The starting design was a nanobody (VHH) modelled against a mostly helical surface of a Bacillus helix-turn-helix domain-containing protein. Every structure and binding effect described here was predicted by computation, not measured.

Target sequence: MRIALKKDSVLKEMELRGWSNYDLAKRMEVSPPTVYRVFNGDRQPGNSFIAQLLKAFNSQDFCKFFIFVDVLPKGNGEEVYHESIISSE

Starting nanobody, numbered sequentially rather than by an antibody scheme: EVQLVESGGGLVQPGGSLRLSCVGSGRIDSIDSMGWYRQAPGQEPEFLARIFSEGDTLYADSVKGRFTISRDLAKSTVYLQMDYLKPEDTAVYYCNAKWFFGDRQAWGQGTQVTVSS

Predicted complex (target, then binder):
Amino acid sequence: MRIALKKDSVLKEMELRGWSNYDLAKRMEVSPPTVYRVFNGDRQPGNSFIAQLLKAFNSQDFCKFFIFVDVLPKGNGEEVYHESIISSE
Amino acid sequence: EVQLVESGGGLVQPGGSLRLSCVGSGRIDSIDSMGWYRQAPGQEPEFLARIFSEGDTLYADSVKGRFTISRDLAKSTVYLQMDYLKPEDTAVYYCNAKWFFGDRQAWGQGTQVTVSS
Repeated sequence: MRIALKKDSVLKEMELRGWSNYDLAKRMEVSPPTVYRVFNGDRQPGNSFIAQLLKAFNSQDFCKFFIFVDVLPKGNGEEVYHESIISSE
Repeated sequence: EVQLVESGGGLVQPGGSLRLSCVGSGRIDSIDSMGWYRQAPGQEPEFLARIFSEGDTLYADSVKGRFTISRDLAKSTVYLQMDYLKPEDTAVYYCNAKWFFGDRQAWGQGTQVTVSS
């Protein structure tokens, strides 16, 4: 299993606050390319990224912004992803 | 480049309904969200509703329960169903598209909605 960003949840929270991606990166105290790589799915969010995002939104709700995803072998070396919805409760 | 064209506006009586459409064309790949705003003369623009790329939605409190945003991905179209219309809903309604990368936006030219008896 890997952790993925819930893209819509982040975008929705940014909309509520009137934040650009620059505003998000500034409040997270990370570079905009770091945010973009995780947002675009090119990089898995690390522990520091998770903590910084939660701090930026002043939130303790990990499951609002992150989800676990399964990684299954494809049989020829390629990975096949499917989404598992895991309740935080 | 990217064009958004609204339609479906018009004159309607209080309590009536309208469905607005926004058709996107051009380089519309990778749009992260699409939404609706309105502006009445002499007022600031007001956010109404937004639909995100994975299907989540957001509504302004002022229209929650009366307006519904939806989409038809095959037609590159976003809709705003407006029910129980009131005179204060009179405004020009604008479609908007947002891309996260580069903080880019695109706007339509607007469609007039008038609610009057």

The binder's CDR2 lay along target D8, L11, K12, E15 and L16, with backbone hydrogen bonds clustered at target D8. Binder R50 and K98 formed salt bridges with target E15, and binder D32 in CDR1 paired with target K7. In CDR3, binder F100 nestled among target L11, M14, N21, V35, Y36 and F39, while binder F101 leaned on target Y36.

As a variant of the starting design, G102H was predicted to be an equally effective binder. The CDR3 glycine had only grazed target N21, and histidine merely brushed target N21 and Y22, apparently adding little. The starting design remained the parent, the best design so far and the basis for the next candidate.

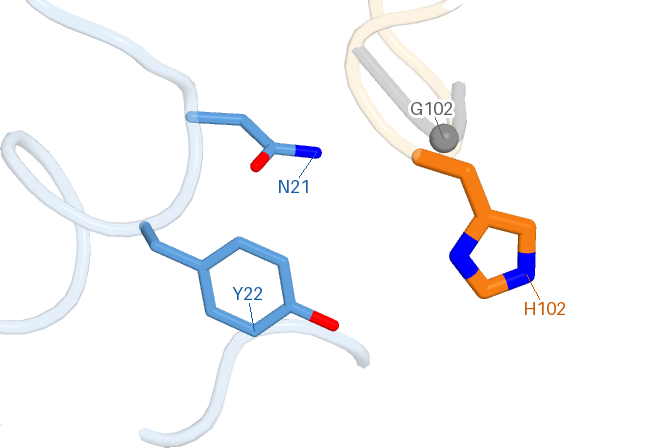
Binder G102H near target N21 and Y22, with the old side chain gray, the new one orange and target residues blue. Only one of the repeated predictions is pictured each time, with dashes for its possible hydrogen bonds; the discussion ignores those that don't recur across predictions.

The short version for R50H: worse predicted binding. The CDR2 arginine had packed against target E15 and paired with its charge. Histidine is shorter and mostly neutral, but this candidate could not be placed reliably on the target, so the cause stayed open.

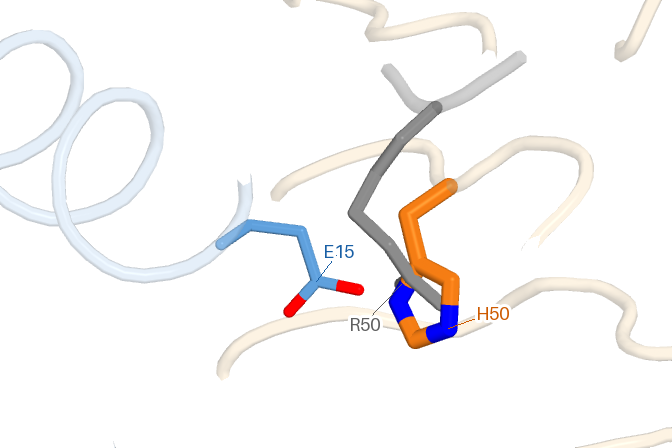
Binder R50H beside target E15.

The D56R and G102P variant was predicted to bind less avidly than the parent. Binder D56 had formed a salt bridge with target K12, which arginine might repel, while proline could restrict the CDR3 backbone near target N21. No dependable pose emerged, and either mutation could have been responsible.

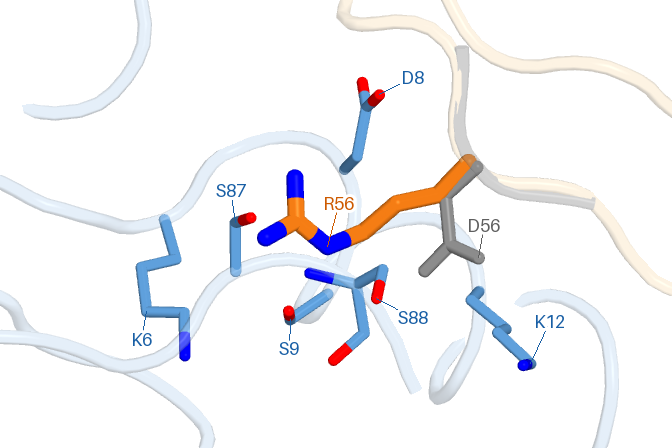
Binder D56R with nearby target residues, including D8, S9 and K12.

With T57S and L58F together, the candidate was a weaker predicted binder than the parent. Binder T57 had hydrogen-bonded to target K12 through its backbone, which serine could in principle preserve. Binder L58 had fitted against target K12, E15 and L16, where a rigid ring might fit less well. The new pose was uncertain, and the effects could not be separated.

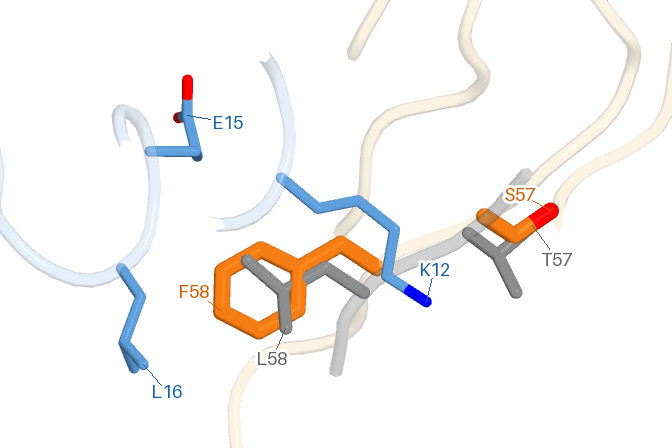
Binder T57S and L58F with target K12, E15 and L16.

The short version for R50S: no change expected. Serine gave up the salt bridge and hardly reached target E15. Binder F47 now packed against that glutamate and binder D32 against target L11, although binder F100 lost its backbone hydrogen bond to target N21. The salt bridge therefore looked dispensable, and lost charge alone seemed a poor explanation for R50H. The parent kept its arginine.

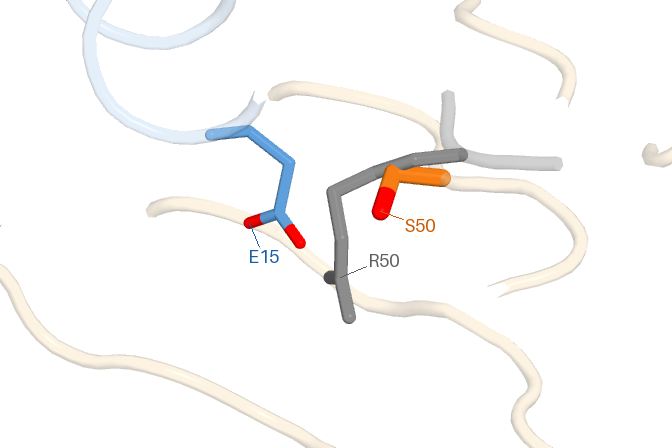
Binder R50S beside target E15.

The K98N variant was expected to bind less avidly than the parent. The CDR3 lysine had formed a salt bridge with target E15, which the shorter, neutral asparagine cannot make. This pairing may have mattered more than the one from binder R50, though there was no trustworthy pose to check.

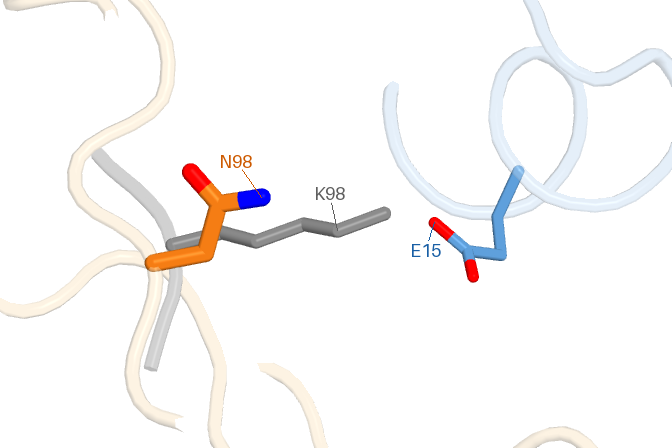
Binder K98N beside target E15.

As a variant of the parent, S53N was computed to bind equally well. Serine's backbone hydrogen bond to target D8 gave way to a glancing contact, while binder D32 gained packing against target L11. These changes may have offset each other, and the mutation was not kept.

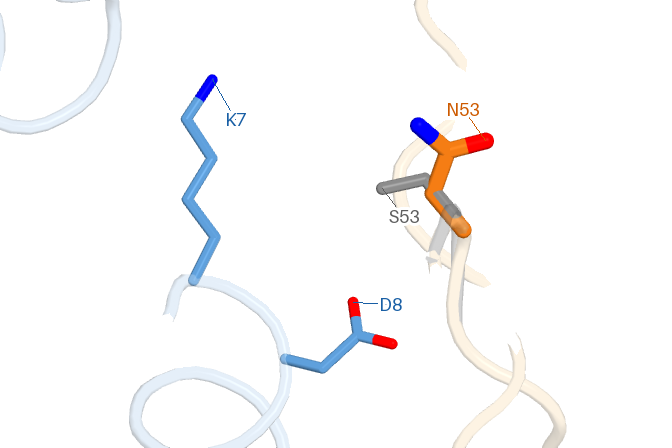
Binder S53N with target K7 and D8.

In short, S53Y with F100R meant much worse predicted binding. Arginine put a charge where binder F100 had met a largely hydrophobic patch, including target L11, M14 and F39, and tyrosine added bulk near target D8. Burying a charge was a plausible cost, but the candidate had no reliable pose and neither mutation was tested alone.

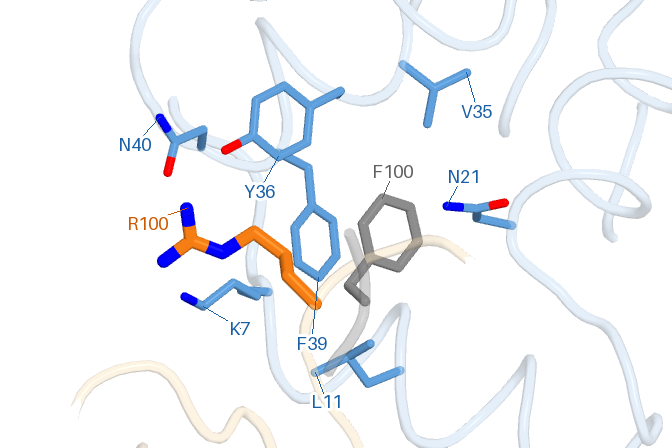
Binder F100R laid onto the parent's pose, near target L11, N21, Y36 and F39.

The D32T and F101Q variant was predicted to bind more avidly than the parent. Phenylalanine had simply packed against target Y36, whereas glutamine kept that packing and added a hydrogen bond, as suits an amide next to a tyrosine. Threonine gave up the salt bridge with target K7 and lightly touched target L11, and binder D56 stopped packing against target K12. The new hydrogen bond may have helped, but the credit belonged to the pair, and both mutations entered the new parent.

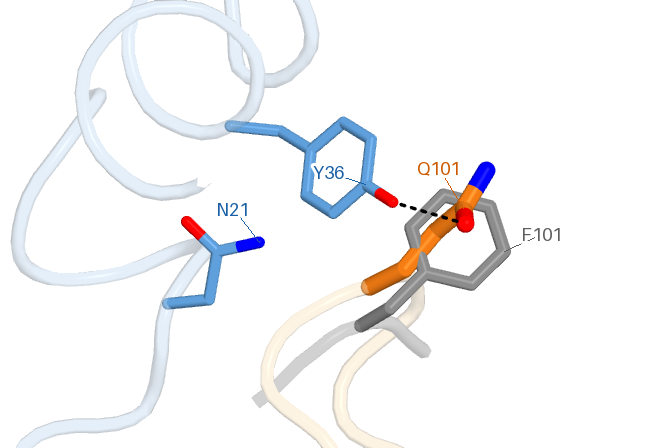
Binder F101Q with target N21 and Y36.

Carrying E54H and F100I, the next candidate was modelled as about as effective a binder as this parent. Histidine removed a negative charge close to target D8 and kept the packing on target K7 and D8, but lost a hydrogen bond to the latter's backbone. Isoleucine held target N21, Y36 and F39 while releasing L11, M14 and V35. The pose also shifted, and binder T32 settled against target L11. Gains and losses may have cancelled, and the parent stood.

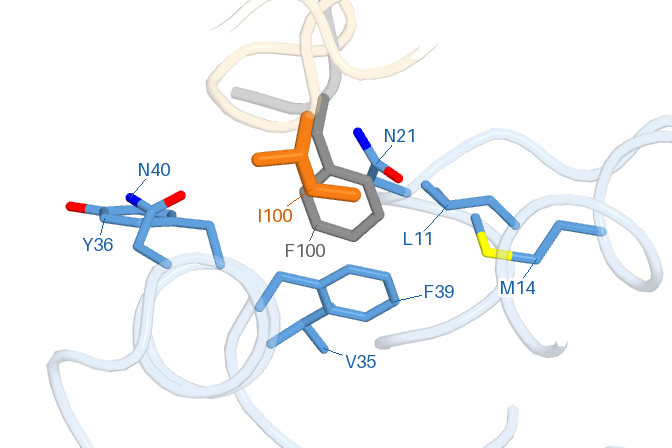
Binder F100I among target residues including L11, M14, N21, Y36 and F39.

The short version for F100L: better predicted binding. Leucine still packed against target N21, Y36 and F39, but lost phenylalanine's packing on target L11, M14 and V35 and the backbone hydrogen bond to target N21. The contacts did not explain the gain, although a smaller hydrophobic side chain might sit more comfortably there. F100L was carried forward.

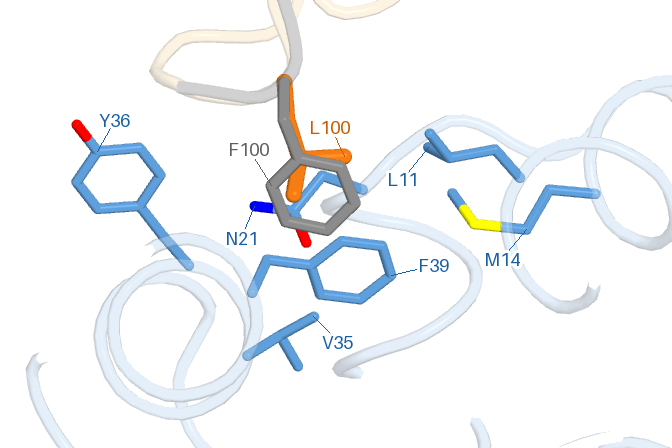
Binder F100L with target L11, M14, N21, V35, Y36 and F39.

The L58F variant was expected to bind far less avidly than the parent. Phenylalanine touched target K12, E15 and L16 just as leucine had, so the contacts alone gave no reason for the drop. The ring's bulk or flat shape may have suited this stretch of helix poorly, consistent with the earlier loss alongside T57S.

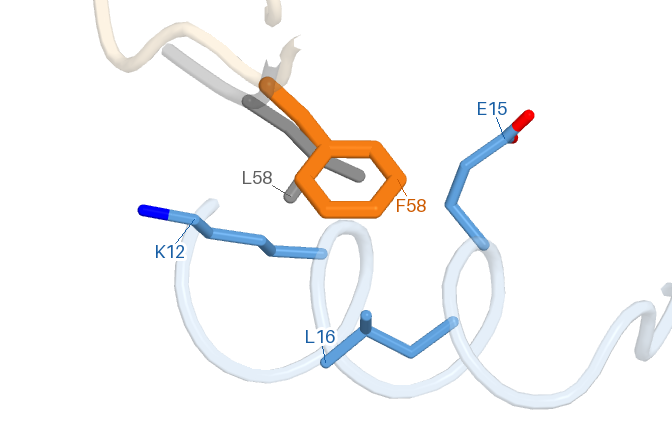
Binder L58F against target K12, E15 and L16.

As a variant of the parent, D56M was an equally effective binder by prediction. Methionine lost the salt bridge with target K12, kept the backbone hydrogen bond and packing at target D8, and added packing on target S9 and K12. Contact along the longer side chain seemed to make up for the charge pair. The parent retained D56.

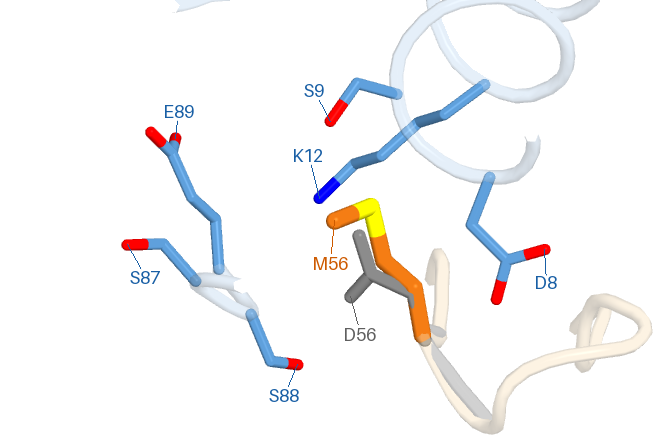
Binder D56M with nearby target residues, including D8, S9 and K12.

For F52R, the short version was much worse computed binding. The CDR2 phenylalanine had spread across target D8, L11, K12 and E15, and its replacement left no convincing pose. The ring probably covered the leucine and the nonpolar stems of its charged neighbours, a role that arginine would fill poorly, especially beside a lysine.

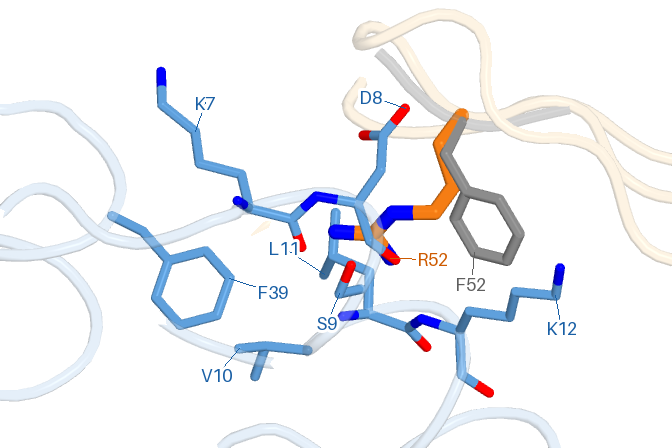
Binder F52R laid onto the parent's pose, near target K7, D8, L11 and K12.

The S53V variant was expected to bind more avidly than the parent. In that parent, serine had hydrogen-bonded to target D8 through both backbone and side chain. Valine kept the backbone bond and traded the other for packing against target K7, suggesting that nonpolar contact with the lysine was worth more than the hydroxyl. This candidate became the parent.

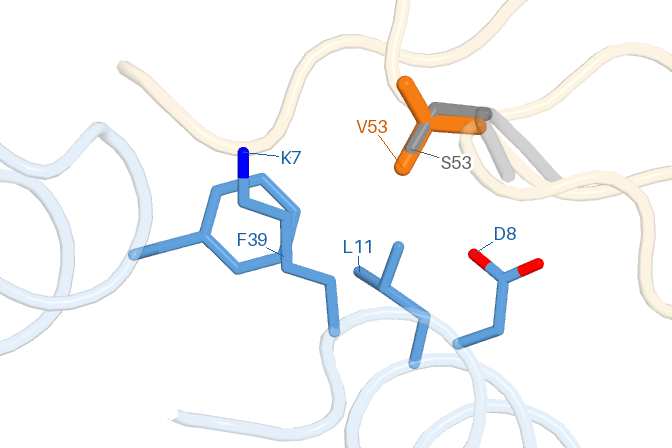
Binder S53V with target K7, D8, L11 and F39.

Relative to that parent, L100V was a weaker predicted binder. Leucine by now reached target M14 as well as N21, Y36 and F39, and valine kept all but the methionine. It was probably too short to span the patch, so the benefit of a smaller side chain appeared to have a limit.

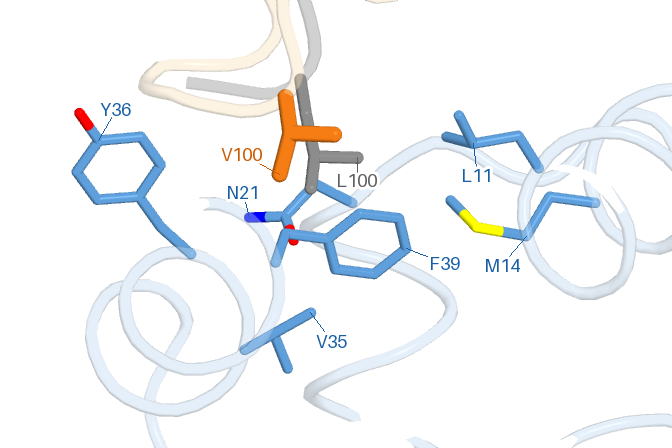
Binder L100V among target residues including M14, N21, Y36 and F39.

The short version for R50H with F52K: far worse predicted binding. These mutations removed both the arginine paired with target E15 and the ring lying over target D8, L11, K12 and E15. The new contacts could not be established. The outcome agreed with the earlier losses from R50H and F52R, though each mutation's share was unknown.

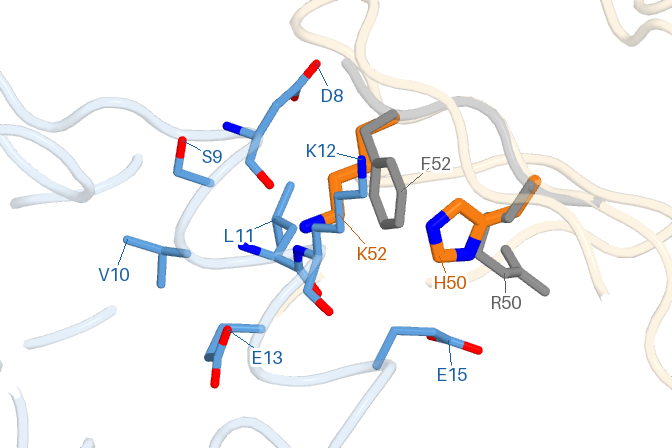
Binder R50H and F52K laid onto the parent's pose, near target D8, L11, K12 and E15.

The G55S variant was expected to bind about as well as the parent. Glycine and serine made the same backbone hydrogen bond to target D8, so the small added side chain seemed tolerated without contributing. It was not carried forward.

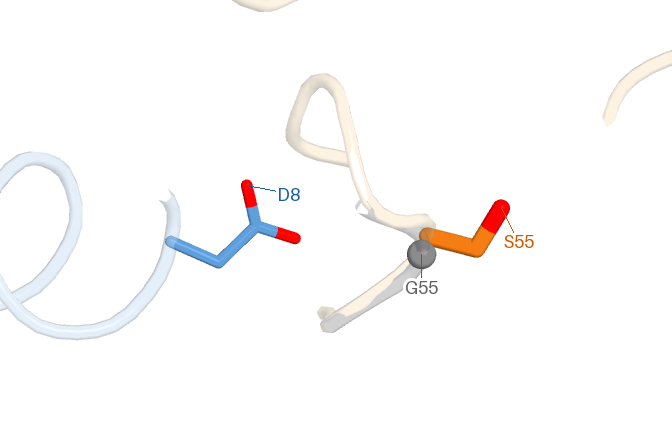
Binder G55S beside target D8.

With L58F and K98P, the candidate was predicted to be a much weaker binder than the parent. It again replaced the leucine resting on target K12, E15 and L16, while proline removed the lysine's salt bridge to target E15 and may have distorted CDR3. Its placement was unresolved, but both positions had already responded poorly to single mutations.

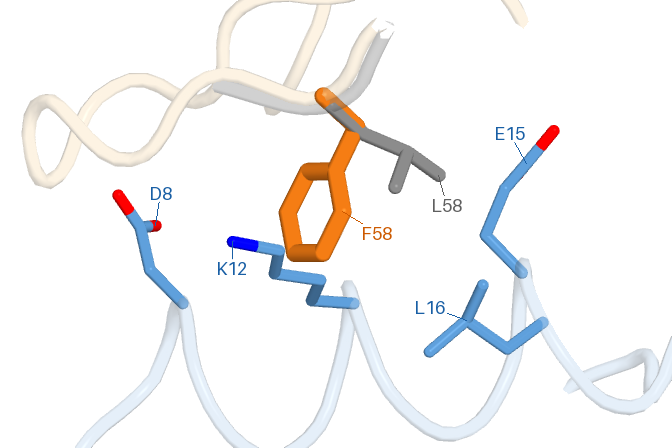
Binder L58F laid onto the parent's pose, with target D8, K12, E15 and L16.

The best design overall carried D32T, S53V, F100L and F101Q. It was predicted to bind far better than the starting design, with moderate confidence in the modelled interface.

Final sequence: EVQLVESGGGLVQPGGSLRLSCVGSGRIDSITSMGWYRQAPGQEPEFLARIFVEGDTLYADSVKGRFTISRDLAKSTVYLQMDYLKPEDTAVYYCNAKWLQGDRQAWGQGTQVTVSS

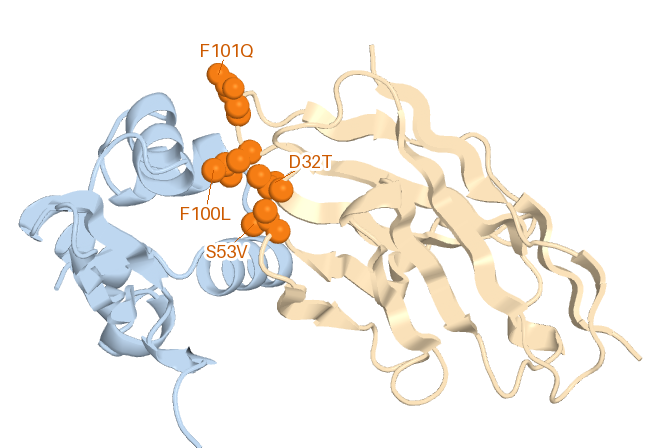
The whole final complex, with the target pale blue, the binder pale orange and the side chains that differ from the start as orange spheres.

Against this target, the predictions favored a CDR2 whose backbone hydrogen-bonded to target D8 and K12 and whose hydrophobic side chains fitted the helix: binder F52 over target L11 and its neighbours, binder V53 against target K7, and binder L58 against target K12, E15 and L16. They also favored binder K98 opposite target E15, whereas the charges of binder R50 and D56 could be traded for serine and methionine, respectively.

At the target's Y36 and F39 patch, the predictions preferred leucine at binder position 100 to either phenylalanine or valine. Binder Q101, hydrogen-bonded to target Y36, was favored jointly with binder T32, which ended up packed against target L11 and F39. In the binder, the predictions argued against a positive charge at 52, phenylalanine at 58, histidine at 50 and loss of the lysine at 98, and more tentatively against arginine at 100.